# Design review: a minibinder against ribosomal protein uL29

A phenylalanine projects from a helix of bacterial large ribosomal subunit protein uL29, and side chains from the first and third helices of a 76-residue minibinder gather around it. All structures and binding effects described here are computed, not measured.

Target: MKKTKELREMTRAEVEQKLKEETEANFNLKLRRNTQQIPNPLQLRHTRRSVARMKTVLNEDLKSIRKLAAGAGSKE

Starting binder: MSEAELEREREFLRLIDMYYYKNMLYAEARRRGDRRRIRMYKDDLLQLLDNFGEVASPEYDERMRRIRRQLIAKPQ

Structure prediction before any mutation:
């Protein structure tokens, strides 16, 4: 699955931005006004999995288990 | 993101899922015409929207206000 490998090649700041983007998509999908049309189950599953992967990667970086790529600030 | 910011994001995502689940129950109650459950689940959804205010980034404020207004107006 290329998403986890791609995430670990990103800086922490990049992963955090992607998490915010996925969180907003998740909000818009799940808090829709009209509940008569059920969202696509594959889209819900994909969104849930993507957020879970990003949370895992960020937590591992925080605990120094698997560090994310060095950011621009690291060269200062 | 600090550890506290990650925890706030985690709580926000948890509230999104709770809202989604409760909103499905609300839609079922409306389909059945179960007046007691309609009122109960609507009150629960309004409380969840209040809880969002404690953890949501300010960028969600307008969307949450719109959702609240639509929910209050919903049962004719």
């Amino acid at each position: 699955m290329k998403k986890t490998k791609e995430l670990r090649e990103m800086t922490r700041a990049e992963v955090e931005q992607k998490l915010k983007e996925e969180t907003e998509a998740n909000f818009n999908l799940k808090l829709r006004r009209n509940t008569q049309q059920i969202p696509n189950p594959l889209q819900l599953r994909h969104t849930r999995r993507s957020v879970a992967r990003m949370k895992t990667v960020l937590n591992e970086d925080l605990k120094s288990i698997r560090k994310l790529a060095a950011g621009a600030g690291s060269k200062e | 993101m600090s550890e506290a910011e990650l925890e706030r994001e985690r709580e926000f995502l948890r509230l999104i899922d709770m809202y989604y689940y409760k909103n499905m129950l609300y839609a079922e109650a409306r389909r059945r015409g179960d007046r007691r459950r309609i009122r109960m689940y609507k009150d629960d959804l309004l409380q969840l929207l209040d809880n969002f205010g404690e953890v949501a980034s300010p960028e969600y404020d307008e969307r949450m206000r719109r959702i609240r207004r639509q929910l209050i107006a919903k049962p004719q």

That residue is target Phe27. Target Leu31 lies beside it, Leu19 and Val51 offer more nonpolar surface, and Lys30, Arg48 and Lys55 add positive charge. Substitutions always refer to the binder. Each mutant is built from and compared with the current lead, initially the starting design.

## Helix 1 and the Phe27 surface

M1Q+I16M is expected to be a much weaker binder. In the lead, Met1 makes backbone hydrogen bonds to target Arg12 and Glu16, while binder Ile16 nestles among target Asn26, Phe27, Lys30 and Leu31. The mutant cannot be placed reliably, so the cause is unresolved.

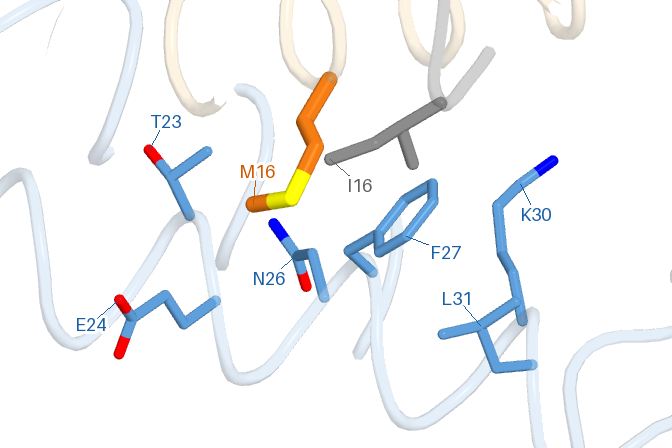
I16M near target Phe27, Lys30 and Leu31, with the old side chain gray, the new one orange and target residues blue. Only one of the repeated predictions is pictured each time, with dashes for its possible hydrogen bonds; the text follows the consensus of the predictions, so the two can differ.

R10F+F52M is predicted to improve binding greatly and becomes the current lead. Binder Arg10 sits near the like charge of target Lys55, whereas Phe10 lies against target Leu19, Val51 and Lys55. On binder helix 2, Met52 keeps the contact with target Leu31 and adds Phe27. Trading repulsion for nonpolar packing is a plausible reason, though both substitutions may contribute.

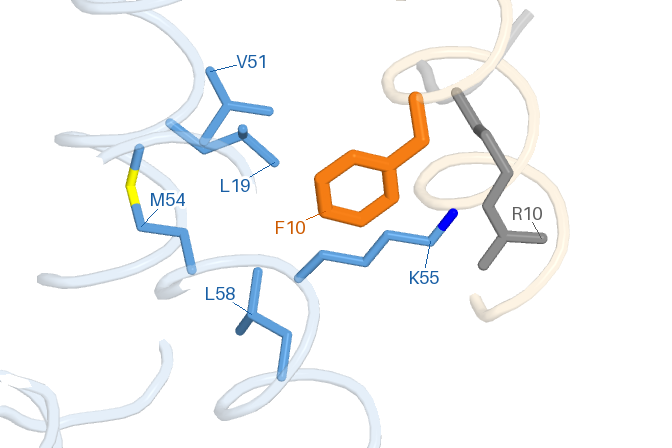
R10F beside target Leu19, Val51 and Lys55.

For F12N+Y60H, the predicted effect is negative. Binder Phe12 covers target Thr23 and Phe27, but Asn12 only grazes Thr23. On binder helix 3, His60 still touches target Phe27 and hydrogen-bonds to Glu24, yet lacks the tyrosine's packing against Thr23 and Glu24. Binder Met52 and Ile67 also leave Phe27, suggesting a looser enclosure of the ring.

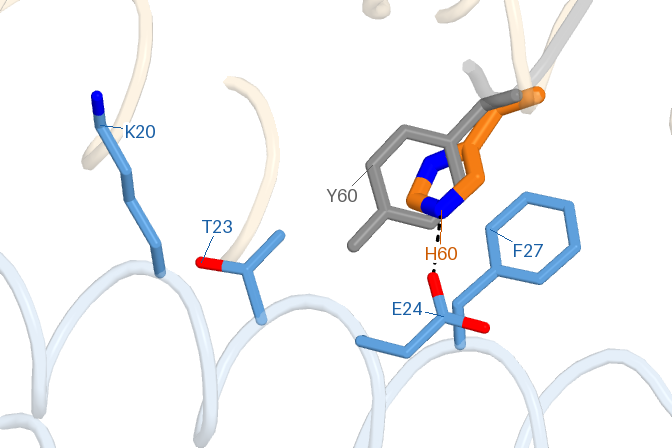
Y60H beside target Thr23, Glu24 and Phe27.

F10D+R63M is far less likely to bind, by the model. It removes both the binder's Phe10 ring and its Arg63, which forms a salt bridge with target Glu24, hydrogen-bonds to Asn28 and touches Phe27. No dependable complex emerges to show what the replacements do.

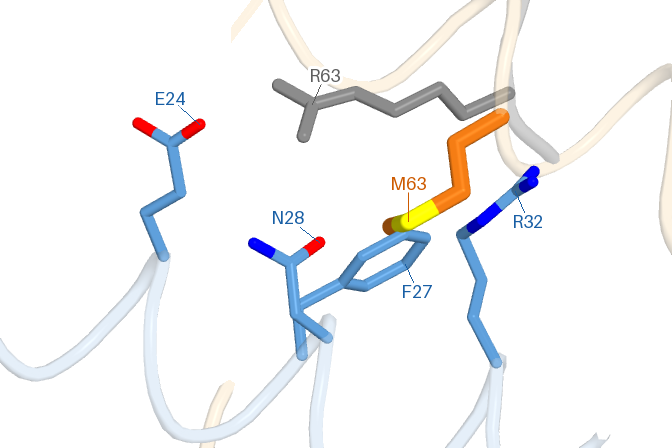
R63M, overlaid on the lead's pose, near target Glu24, Phe27 and Asn28.

M64L+K74D leaves predicted binding about the same and is not carried forward. Binder Leu64 meets target Phe27 as methionine does, and Asp74, at a previously unengaged loop position, pairs with target Arg33. Lost contacts, including that of binder Met52 with Phe27, may offset any gain.

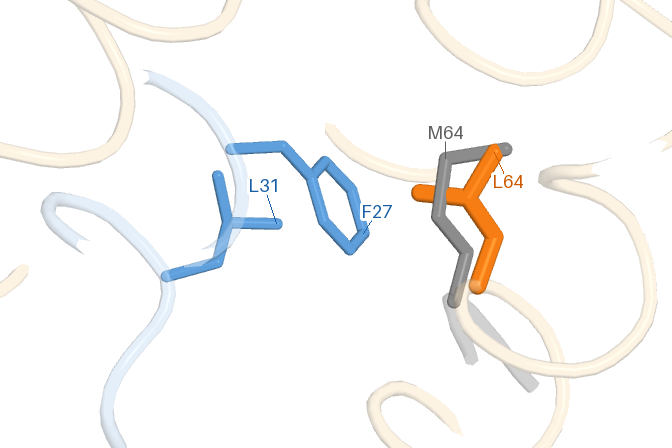
M64L next to target Phe27 and Leu31.

## Around target Leu19, Val51 and Lys55

F10D+Y60W is expected to reduce affinity. Binder Asp10 and Glu7 both form salt bridges with target Lys55, but position 10 no longer reaches target Leu19 or Val51. Binder Trp60 keeps the tyrosine's packing without its hydrogen bond to the target Glu24 backbone. The new charge pairs apparently do not cover these losses.

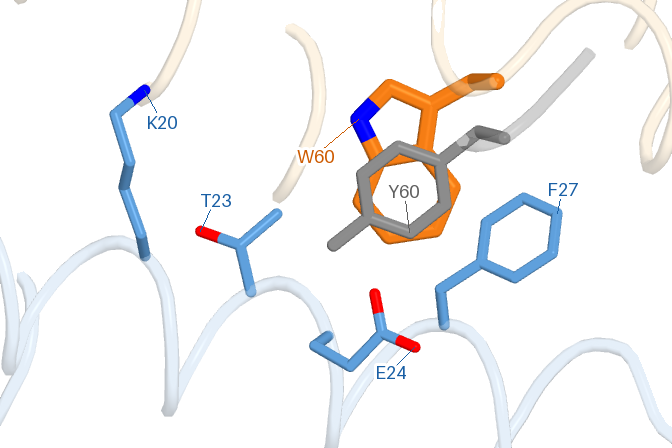
Y60W against target Thr23, Glu24 and Phe27.

F10I+D17N is predicted to impair binding severely. Binder Ile10 retains target Val51 and Lys55 but misses Leu19, while binder Asn17 turns a salt bridge with target Lys30 into a hydrogen bond. Shorter reach, lost charge or both could be responsible.

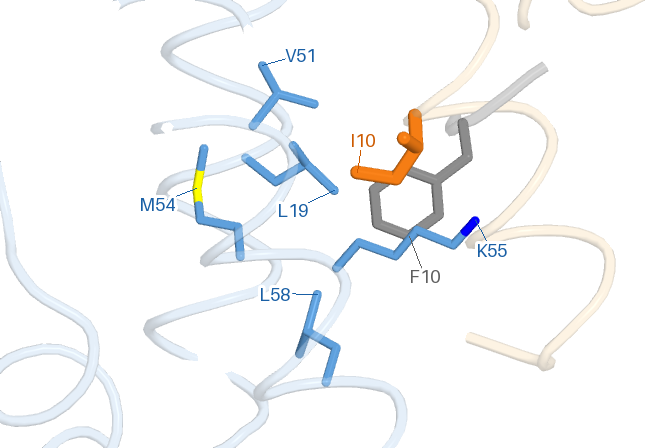
F10I near target Leu19, Val51 and Lys55.

E9R+L13Y is expected to be a weaker binder. Binder Arg9 gives up the glutamate's packing and hydrogen bond with target Thr23 and approaches positively charged Lys20. Binder Tyr13 keeps the leucine's contacts with target Thr23, Asn26 and Val51 and adds Glu22. Repulsion is one possible cost, and the bulkier ring another.

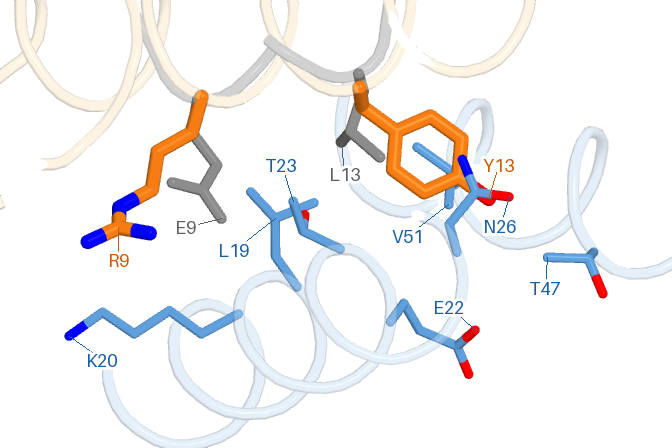
E9R+L13Y near target Lys20, Glu22, Thr23 and Val51.

The predicted effect of L13T+I16F is strongly negative. Binder Leu13 and Ile16 occupy successive turns of helix 1, and both touch target Asn26. Shrinking one while enlarging the other may spoil the fit, but there is no trustworthy bound structure to confirm this.

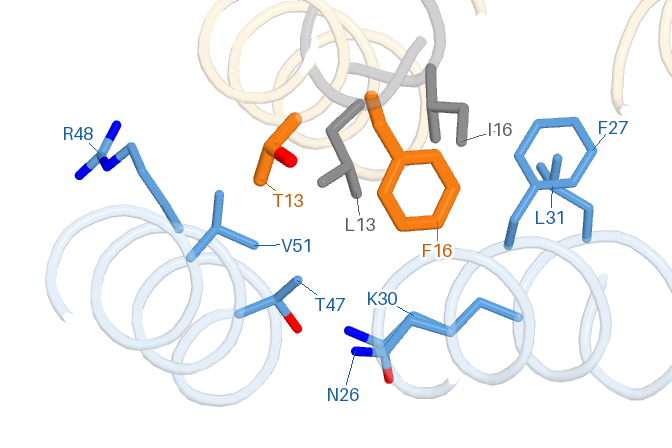
L13T+I16F near target Asn26, Phe27, Leu31 and Val51.

## The rim and neighboring nonpolar contacts

N23L+I67A is predicted to be roughly neutral, and the lead stays. Binder Asn23 only brushes target Arg33, whereas Leu23 rests on Thr35. Binder Ala67 loses the isoleucine's contacts with target Phe27 and Leu31. The effects may cancel, or both may be small.

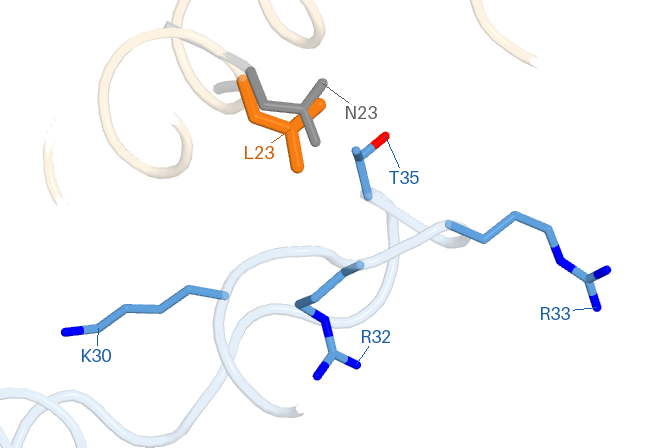
N23L near target Arg33 and Thr35.

M1F+F10Y is expected to reduce affinity sharply. Binder Phe1 keeps target Glu16 and adds contacts with Arg12 and Lys20, but binder Tyr10 loses target Leu19 and Val51, retaining only Lys55. Its hydroxyl may be poorly suited to that nonpolar patch, although the terminal substitution could also matter.

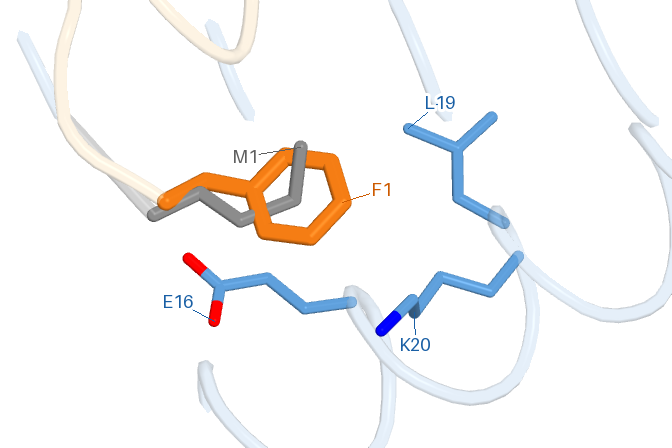
M1F beside target Glu16, Leu19 and Lys20.

By the model, F10H+L49A is much less likely to bind. Binder Leu49, on helix 2, has only marginal contact with target Leu31, so the more polar ring at position 10 is a natural suspect. Alanine might also weaken the binder's fold, and the complex is too uncertain to decide.

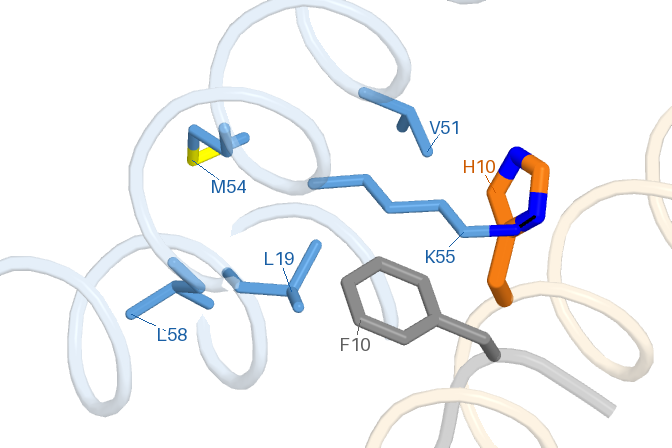
F10H near target Leu19, Val51 and Lys55.

Y19F+M64L makes no appreciable difference to predicted affinity and is not retained. Binder Phe19 still meets target Leu31, and binder Leu64 still meets target Phe27. Both positions seem to tolerate a similar nonpolar side chain.

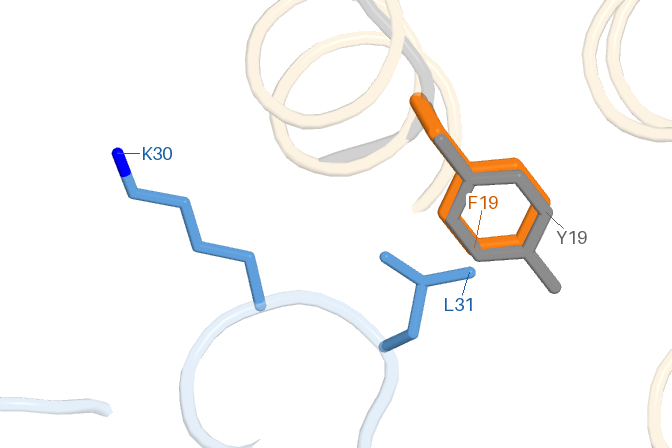
Y19F beside target Lys30 and Leu31.

## Helix 1 and the target's basic residues

E9T+Y21D is expected to enhance affinity and becomes the current lead. Binder Thr9 keeps target Leu19 but lets go of Thr23. Where binder Tyr21 has no lasting contact, Asp21 forms a salt bridge with target Arg48, which binder Asp17 now also engages. Better charge matching is a likely explanation, though neither substitution is tested alone.

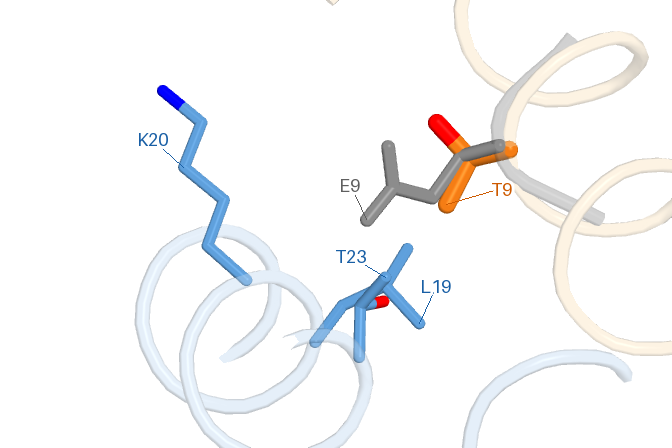
E9T near target Leu19, Lys20 and Thr23.

T9I+D17K is predicted to impair binding. Binder Ile9 touches target Leu19 just as threonine does. Binder Lys17, however, forfeits the aspartate's salt bridges with target Lys30 and Arg48, and the bridge from binder Asp21 disappears too. A positive charge probably fits poorly between these basic residues.

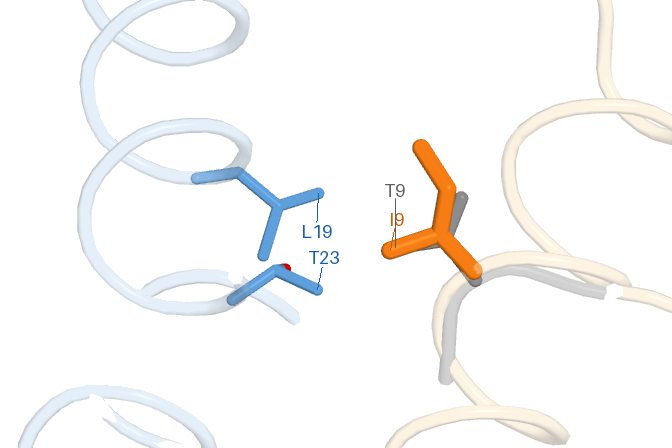
T9I beside target Leu19 and Thr23.

F10R+Q70V is expected to be a far weaker binder. Binder Arg10 touches target Lys55 but abandons Leu19 and Val51. Binder position 70 only skims target Arg33 with either side chain, which points to the missing phenyl ring as the main cost.

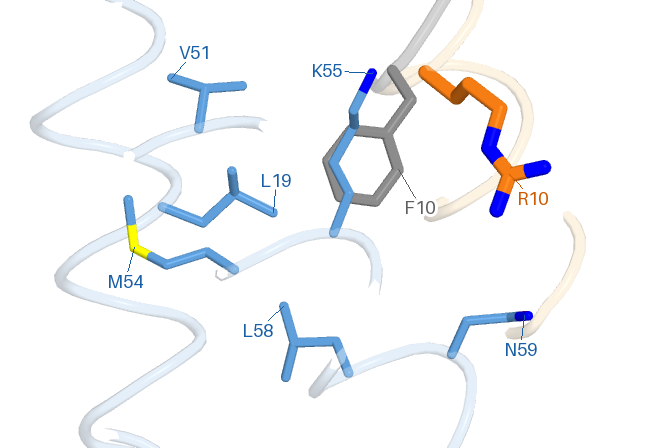
F10R near target Leu19, Val51 and Lys55.

For F10R+I16F, the predicted effect is large and negative. The binder loses Phe10 and takes on a bulkier residue where Ile16 fits against target Phe27 and Leu31. With no reliable placement, contacts cannot apportion the loss.

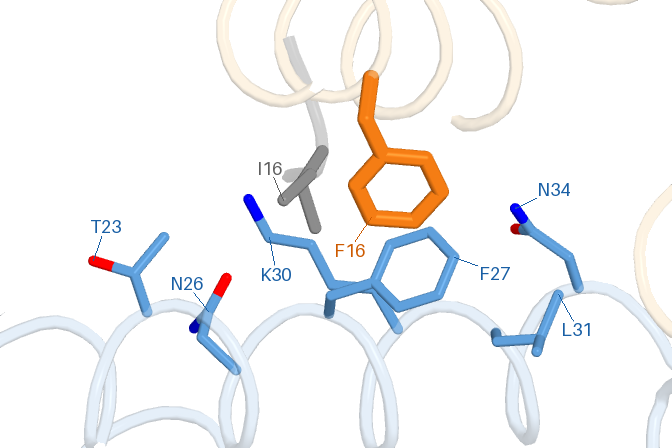
I16F near target Asn26, Phe27, Lys30 and Leu31.

Y20F+R63E is expected to bind about as well as the lead and is not adopted. Binder Phe20 preserves the tyrosine's contacts with target Lys30, Pro39 and Leu44. Binder Glu63 stays on target Phe27 and exchanges the links to Glu24 and Asn28 for a salt bridge with Arg32, which may compensate.

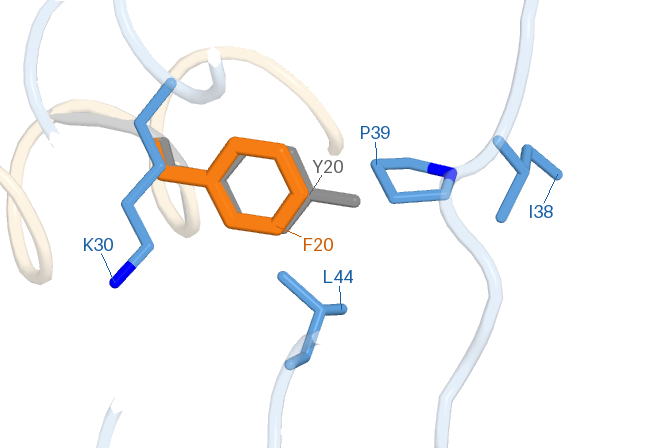
Y20F beside target Lys30, Pro39 and Leu44.

## The interface as a whole

The best design carries E9T+R10F+Y21D+F52M and is expected to be a much stronger binder than the start, with a confidently modelled interface.

Final binder: MSEAELERTFEFLRLIDMYYDKNMLYAEARRRGDRRRIRMYKDDLLQLLDNMGEVASPEYDERMRRIRRQLIAKPQ

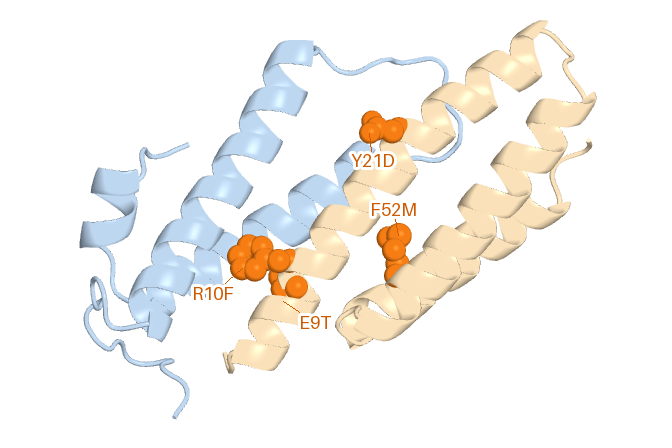
The final complex, with the target pale blue, the binder pale orange and side chains that differ from the start as orange spheres.

The predictions favor phenylalanine at binder position 10, spanning target Leu19, Val51 and Lys55. Every mutant with Asp, Ile, Tyr, His or Arg there fares worse, although each carries a second substitution. They also favor aspartates at binder positions 17 and 21, facing the basic patch of target Lys30 and Arg48.

From target Thr23 to Leu31, the preferred binder surface combines aliphatic Leu13 and Ile16 with aromatic Phe12 and Tyr60, with Met52 alongside. Binder positions 19, 20 and 64 accept conservative nonpolar replacements, and 23, 63, 67 and 74 tolerate larger changes in the pairs tested.

On this paired evidence, the predictions argue against positive charge at binder positions 9, 10 and 17, against replacing Ile16 with a longer or bulkier residue, and against trading the rings at 10 and 12 for small polar side chains, even when a salt bridge is gained.